# Fitting a nanobody to a YdhG-like domain

How can a binder cover nonpolar side chains while also satisfying the acidic groups beside them? This largely helical site on a bacterial YdhG-like domain-containing protein presents both. Burying hydrocarbon is generally favorable, but taking water away from a carboxylate is costly unless another partner replaces it.

Target: MNYQPSRNDIVNEYIDNLSADIAPLFIEVRACILDAAPDLNESIKWKDCLVYCTSKNHIQTVVGKGKISLIFFDGVALQDEHGLLEGDGKKARTMRIKSPDFNREALQDYVQQAVHK

Starting nanobody: QVQLQESGGGLVQAGGSLRLSCTTSGFTYNYHPMSWFRQAPGEEREFVGEIGPFSGKTRYADSVKGRFTISRDNAKNTFYLQMNSLKTEDTAVYYCARAKYYGGFYDGPEDYDPWGQGTQVTVSS

Folding the sequences together gives this model.
């Protein structure tokens, strides 16, 4: 798992300021995403959201009370063999993560699809 | 369980330098802020400084600012307190500690668990 600090110091400060009830889950989700796609850049956008991107935005992290929503901006293009993508919007689909026991295989599969088209 | 062990204490003349080490075990990575505290005889534990786990940003008590520097080496699971320009009032048992909470900065001893056993620093005139 990739637990290394971000190359973007703004992201490192954001992570250090997360509340105690979400930081462990956030860090595990981040590690899983970066392990699947280590070339992703990290930035803080839309007030207070970690976004994973290349030349375009791929995944937005939304922190809720005790949970994390991962918004795949082109989620309609993903093959959802795992059944964990939600939403009926034009493009975006959401994977909701509520505990450390989240499906890591599914997340890595979605991430790899997203960054490779 | 995370365990903390300080080393590097000793006797030093005023104006001298020491480097303390705090080795962590139980995990290869630590998400919690890490801090140094000190306690002189008959005194309460006093916050010395803190380092953030991702940002590496530090902050210090006013009494040590400019003289003490905290750093970490993630490959060795160790963080350090470099103490320069030591004064007799720096004499204390020095403790490393891990914050109970993720994120933020904490300067009260009640916000930390676990603690190391401590290492004595004695600064002679």
């Amino acid at each position: 798992m990739n637990y290394q600090p971000s190359r973007n110091d703004i992201v490192n400060e954001y992570i250090d300021n997360l509340s105690a009830d979400i930081a462990p889950l956030f860090i595990e989700v981040r590690a899983c995403i970066l392990d699947a796609a280590p070339d992703l850049n990290e930035s803080i956008k839309w007030k207070d959201c970690l976004v994973y991107c290349t030349s375009k935005n791929h995944i937005q992290t939304v922190v809720g009370k005790g949970k994390i929503s991962l918004i795949f901006f082109d989620g309609v293009a993903l093959q959802d063999e795992h059944g964990l993508l939600e939403g009926d919007g034009k493009k975006a689909r959401t994977m909701r993560i509520k505990s450390p026991d989240f499906n890591r295989e599914a997340l890595q599969d979605y991430v790899q699809q997203a960054v490779h088209k | 369980q995370v365990q903390l062990q300080e080393s590097g204490g000793g006797l030093v003349q005023a104006g001298g330098s020491l480097r303390l080490s705090c080795t962590t075990s139980g995990f290869t990575y630590n998400y919690h802020p890490m801090s140094w505290f000190r306690q002189a005889p008959g005194e309460e534990r006093e916050f010395v400084g803190e380092i953030g786990p991702f940002s590496g940003k530090t902050r210090y008590a006013d009494s040590v600012k400019g003289r003490f520097t905290i750093s970490r080496d993630n490959a060795k699971n160790t963080f350090y307190l470099q103490m320069n320009s030591l004064k007799t009032e720096d004499t204390a048992v020095y403790y490393c500690a891990r914050a109970k909470y993720y994120g933020g900065f904490y300067d009260g001893p009640e916000d930390y668990d676990p603690w190391g056993q401590g290492t004595q620093v004695t600064v002679s005139s």

All structures and outcomes here come from computation, not from measurements. Numbering is sequential along each chain and follows no antibody scheme.

Initially, the binder's CDR1 loop meets target Y3 and I27, CDR2 lies along the helix carrying target N12 to D16, and CDR3 reaches target D16, A20, A23 and P24. Each variant is built from and compared with the reference, the best design so far. Substitutions are always in the binder.

## Y102H

What happens when histidine replaces this CDR3 tyrosine?

Prediction: The effect is neutral, and the reference stays. Binder Y102 rests against target A23 and P24, whereas the smaller H102 meets target I27. One nonpolar contact may compensate for the loss of the others.

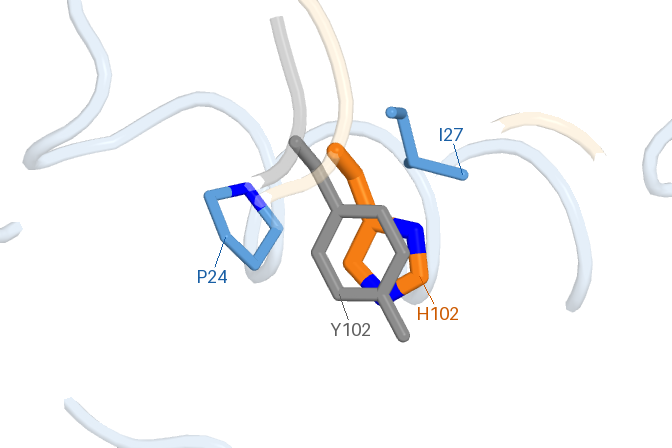
Y102H near target P24 and I27, with the old binder overlaid on the new pose, the old side chain gray, the new one orange and target residues blue. Each close-up shows one of several predicted models, with close polar atoms joined by dashes; some don't hold up in repeat predictions, and the text doesn't count them.

## F54M + S55Q

How does CDR2 respond to two flexible side chains?

Prediction: The effect is negative. In the reference, binder F54 nestles among target P5, N12, I15 and I27, while binder S55 lies against target N12 and E13. Both backbones and the serine hydroxyl hydrogen-bond to target D16. The variant cannot be placed reliably, perhaps because this arrangement needs the ring, the short hydroxyl side chain or both.

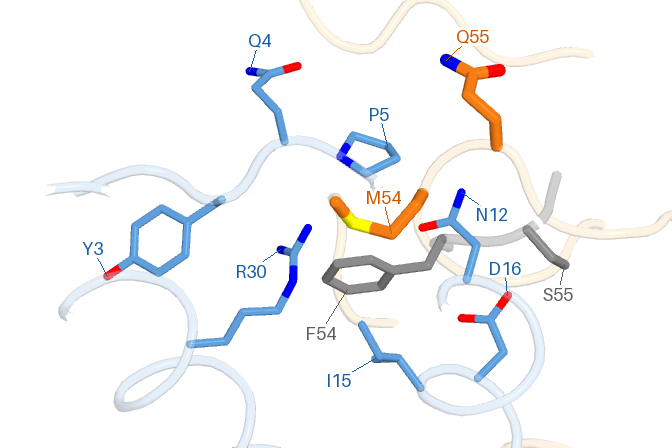
F54M + S55Q overlaid on the reference pose, near target P5, N12, I15 and D16.

## S55F + Y102F

What if phenylalanine enters both CDR2 and CDR3?

Prediction: The pair has a negative effect, and its binding geometry is uncertain. Binder position 55 loses the hydroxyl that bonds to target D16, a plausible cost. Position 102 keeps a ring that could suit target A23 and P24, but the two effects cannot be separated.

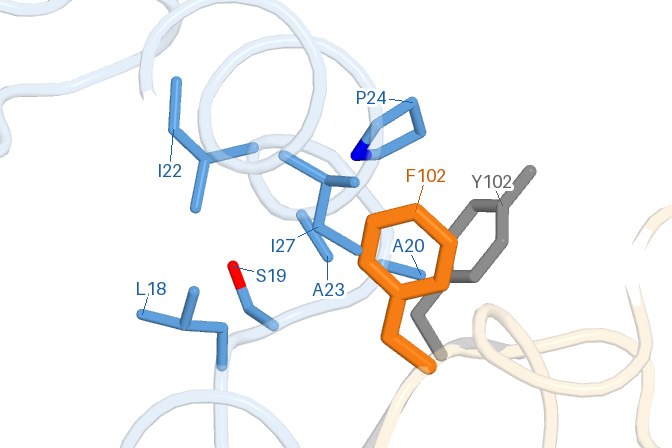
Y102F overlaid on the reference pose, near target A23, P24 and I27.

## G56K

What does lysine do in place of this CDR2 glycine?

Prediction: Its effect is negative. Binder G56 only grazes target D16, and although lysine could in principle pair with an acid, no dependable pose emerges. The loop may need glycine's small size or backbone freedom.

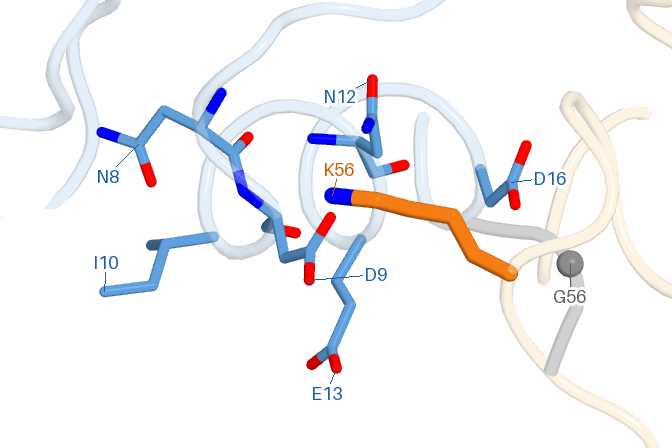
G56K overlaid on the reference pose, near target D9, E13 and D16.

## Y31T + G52A

What follows from shrinking a CDR1 side chain and adding a methyl group in CDR2?

Prediction: The effect is positive, and this variant becomes the reference. Binder T31 keeps the tyrosine's contact with target Y3 but gives up I27. Binder A52 sits against target D16, which glycine hardly reaches. The methyl may fill a small gap, though either substitution could supply the gain.

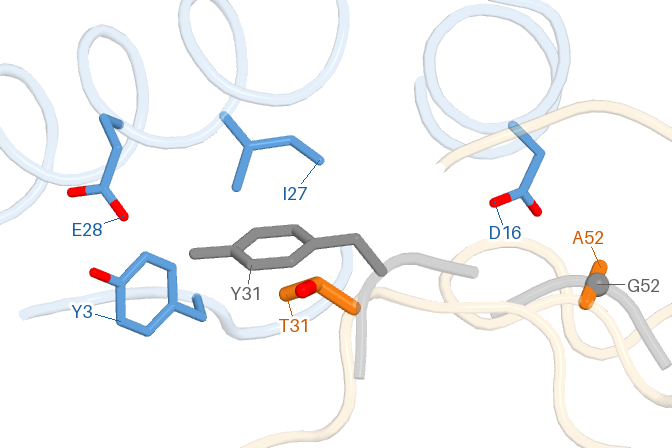
Y31T + G52A with target Y3, D16 and I27.

## A52G + D113V

What if position 52 returns to glycine while CDR3 loses an acid?

Prediction: The result is negative. Without its methyl, binder position 52 again only skims target D16. Binder position 113 makes no lasting target contact as either residue. This fits a useful role for alanine, although valine could also disturb CDR3 indirectly.

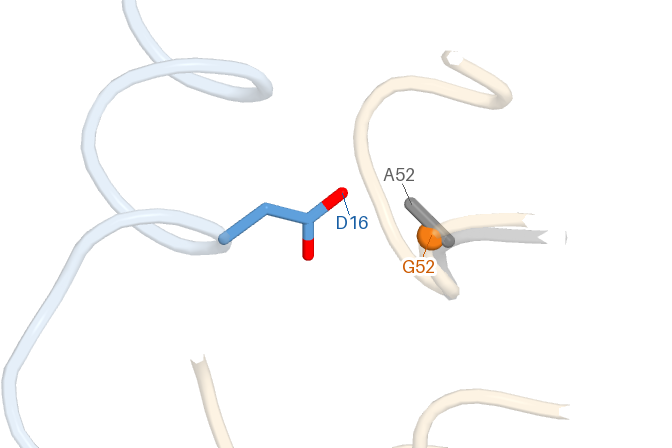
A52G beside target D16.

## H32Q + Y102H

How does histidine in CDR3 fare alongside glutamine in CDR1?

Prediction: Together they have a positive effect, and both are carried forward. Binder Y102 touches target A23, P24 and I27 in the reference, while H102 retains only P24. Neither residue at binder position 32 steadily contacts the target, so the contacts do not explain the gain. Y102H alone is neutral in the starting design, which suggests a role for Q32 or the changed background.

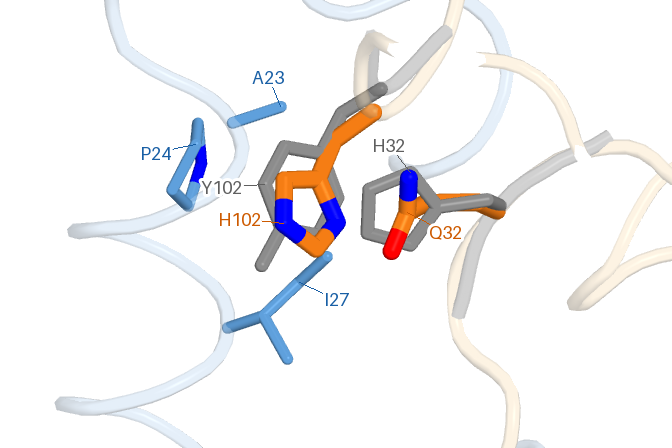
H32Q + Y102H with target A23, P24 and I27.

## S55Y + G103M

What comes of enlarging small residues in CDR2 and CDR3?

Prediction: The effect is negative. Binder Y55 reaches target D9 and keeps its backbone bond to D16, but the side-chain hydrogen bond disappears. Binder M103 leans on target D16, which glycine only brushes. Elsewhere, binder Y29 gains target P5, and binder H102 exchanges target P24 for a bond to the I15 backbone. The added contacts may not repay the loss of a polar partner for D16.

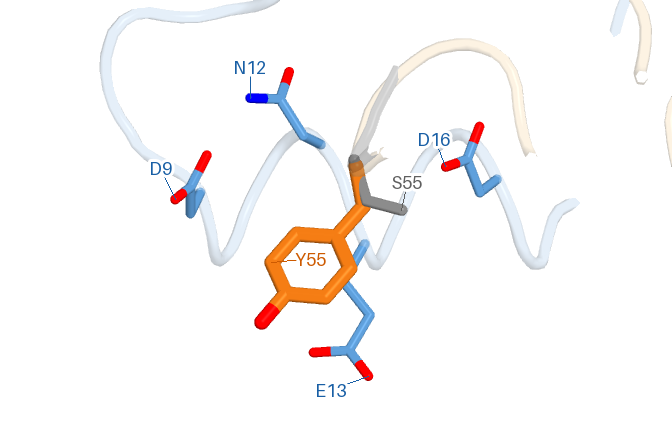
S55Y with target D9, N12, E13 and D16.

## F54Y

Does adding a hydroxyl to this CDR2 ring matter?

Prediction: The effect is strongly negative. Binder Y54 keeps the phenylalanine's contacts and adds a hydrogen bond to the backbone of target Y3. Binder H102 also shifts from target P24 to I15 and D16. Burying the hydroxyl, or adjusting the pose around it, may cost more than the new bonds return.

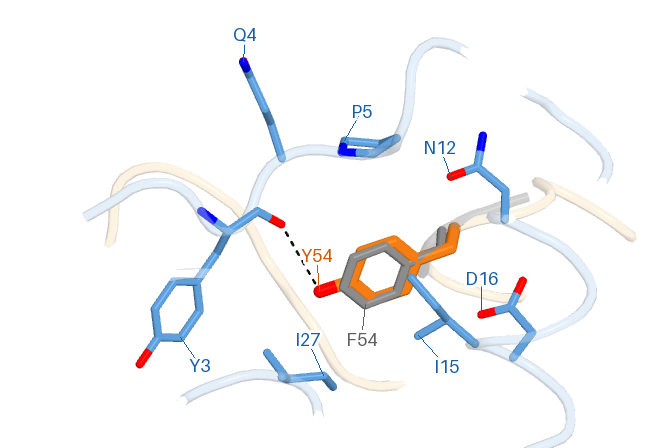
F54Y among target Y3, P5, N12, I15, D16 and I27.

## T28W

What does a bulky tryptophan do in CDR1?

Prediction: Its effect is neutral, so it is not retained. Binder T28 has no persistent target contact, and W28 merely brushes target Q4. The position is probably too peripheral for the ring to contribute.

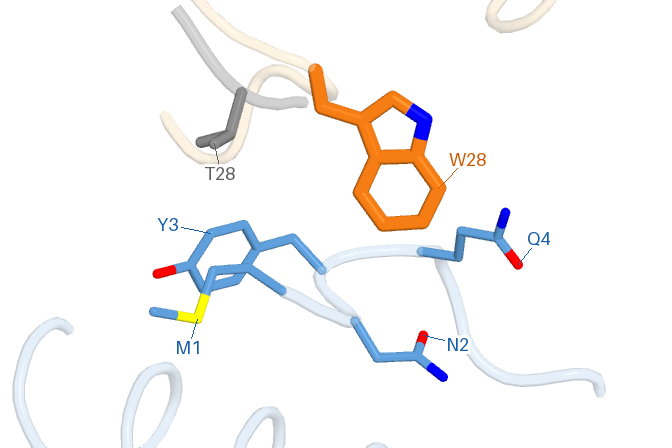
T28W near target Y3 and Q4, with the old binder overlaid on the new pose.

## F54G + K57R

What if CDR2 loses its ring and swaps one basic residue for another?

Prediction: A strongly negative effect follows, with no trustworthy pose. Arginine could in principle preserve the salt bridge from binder K57 to target E13. Glycine cannot fill the space among target P5, I15 and I27, making F54G the likelier cause, though it is not tested alone.

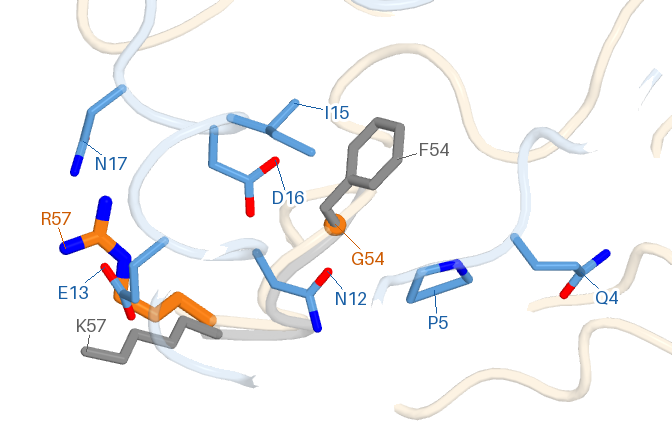
F54G + K57R overlaid on the reference pose, near target P5, E13, I15 and D16.

## S55F + G56N

How do larger residues fare at these adjacent CDR2 positions?

Prediction: Their effect is strongly negative. Binder F55 adds contact with target D9 and keeps the backbone bond to D16, but cannot replace serine's side-chain bond. Binder N56, like glycine, scarcely meets D16. A lost hydrogen bond and a more constrained loop may both contribute.

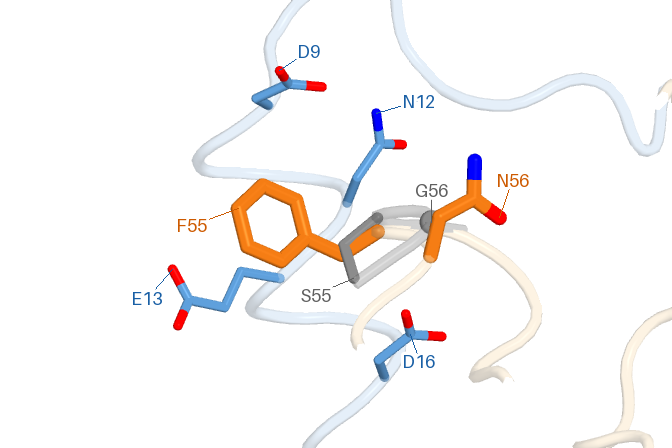
S55F + G56N with target D9, N12, E13 and D16.

## G104R

What happens when arginine replaces this CDR3 glycine?

Prediction: The effect is positive, giving a new reference. Binder G104 makes a backbone-to-backbone hydrogen bond with target D16, whereas R104 lies against that residue instead. Binder A52 also regains its D16 contact, which has lapsed in the preceding reference. A positive charge plausibly suits this acidic patch, although no salt bridge is modelled for R104.

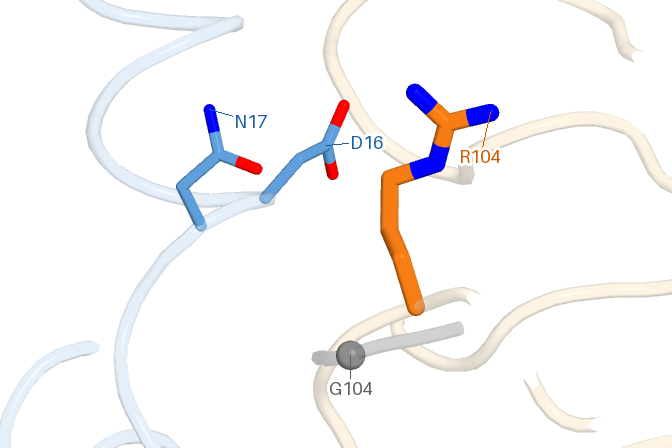
G104R beside target D16 and N17.

## F54Y + G103D

How does tyrosine in CDR2 combine with an acid in CDR3?

Prediction: The combination is strongly negative. Binder Y54 again bonds to the backbone of target Y3. Binder D103 meets target S19 and A20 and bonds to the A20 backbone. Binder Y101 also gains A20, but binder R104 loses target D16. Since F54Y alone carries a large penalty, aspartate need not be the cause.

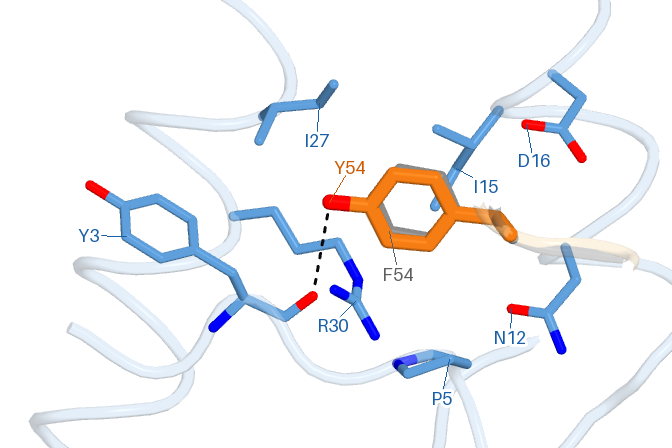
F54Y among target Y3, P5, I15, I27 and R30.

## P53G + F54L

What if CDR2 trades proline for glycine and phenylalanine for leucine?

Prediction: The effect is strongly negative, and the variant's placement is unresolved. In the reference, binder P53 presses against target D16 while binder F54 covers the neighboring nonpolar patch. Glycine may loosen the loop, and leucine may fit less well than a flat ring.

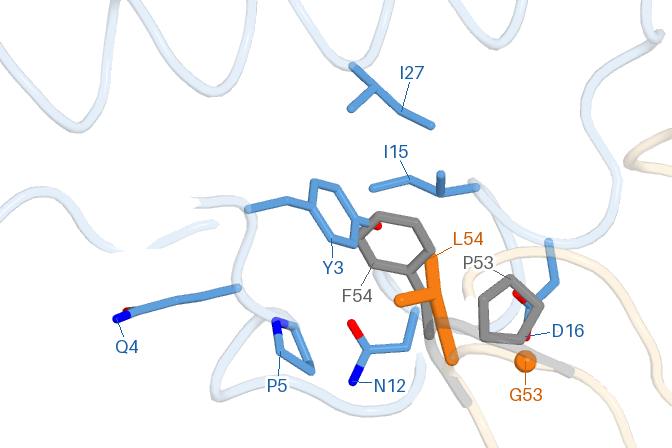
P53G + F54L with target P5, I15, D16 and I27.

## G56S + G103E

What comes of replacing glycines in CDR2 and CDR3 with serine and glutamate?

Prediction: This pair has a strongly negative effect. Both binder glycines lie at the fringe of target D16, and the variant yields no reliable contacts to compare. Glutamate might be repelled by D16, while serine might strain CDR2.

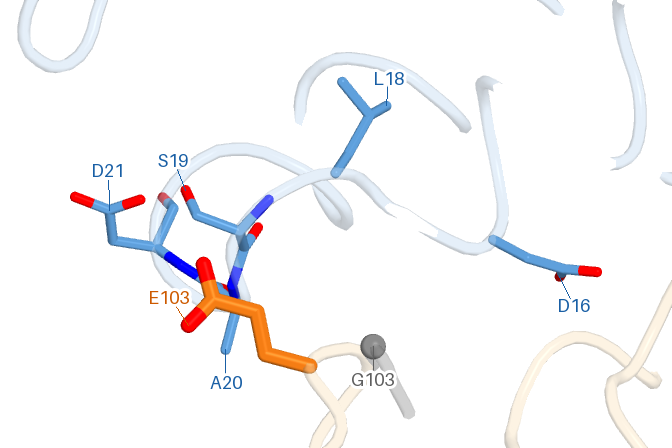
G103E overlaid on the reference pose, near target D16, L18 and D21.

## The resulting design

The best design carries Y31T + H32Q + G52A + Y102H + G104R. Its predicted improvement over the start is large, and its interface is modelled with confidence.

Final nanobody: QVQLQESGGGLVQAGGSLRLSCTTSGFTYNTQPMSWFRQAPGEEREFVGEIAPFSGKTRYADSVKGRFTISRDNAKNTFYLQMNSLKTEDTAVYYCARAKYHGRFYDGPEDYDPWGQGTQVTVSS

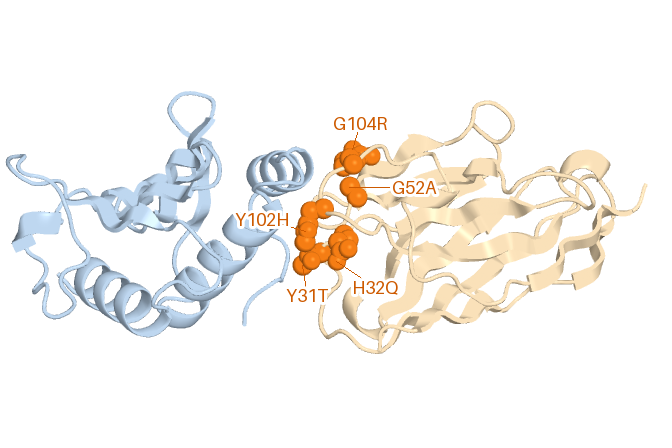
The final complex, with the target pale blue, the binder pale orange and side chains that differ from the start as orange spheres.

## What this target wants from a binder

The predictions favor an interface centered on CDR2. Binder F54 supplies a nonpolar ring for target P5, I15 and I27, binder S55 offers a small hydrogen-bond donor to target D16, and binder K57 pairs its positive charge with target E13. Compact A52 and P53 and basic R104 complete the binder's enclosure of D16.

The edges allow more variety. In the final model, binder Y29 touches target Y3 and hydrogen-bonds to Q4, the small binder T31 meets target Y3 and I27, and the ring of binder H102 covers target A23, P24 and I27.

The predictions disfavor replacing binder F54, even with tyrosine, or giving G56 a side chain. Larger residues at binder positions 55 and 103 also fare poorly, though that evidence comes only from paired substitutions. Extra contacts alone are a poor guide: the favored designs keep the nonpolar patch covered by phenylalanine and target D16 supplied with polar partners.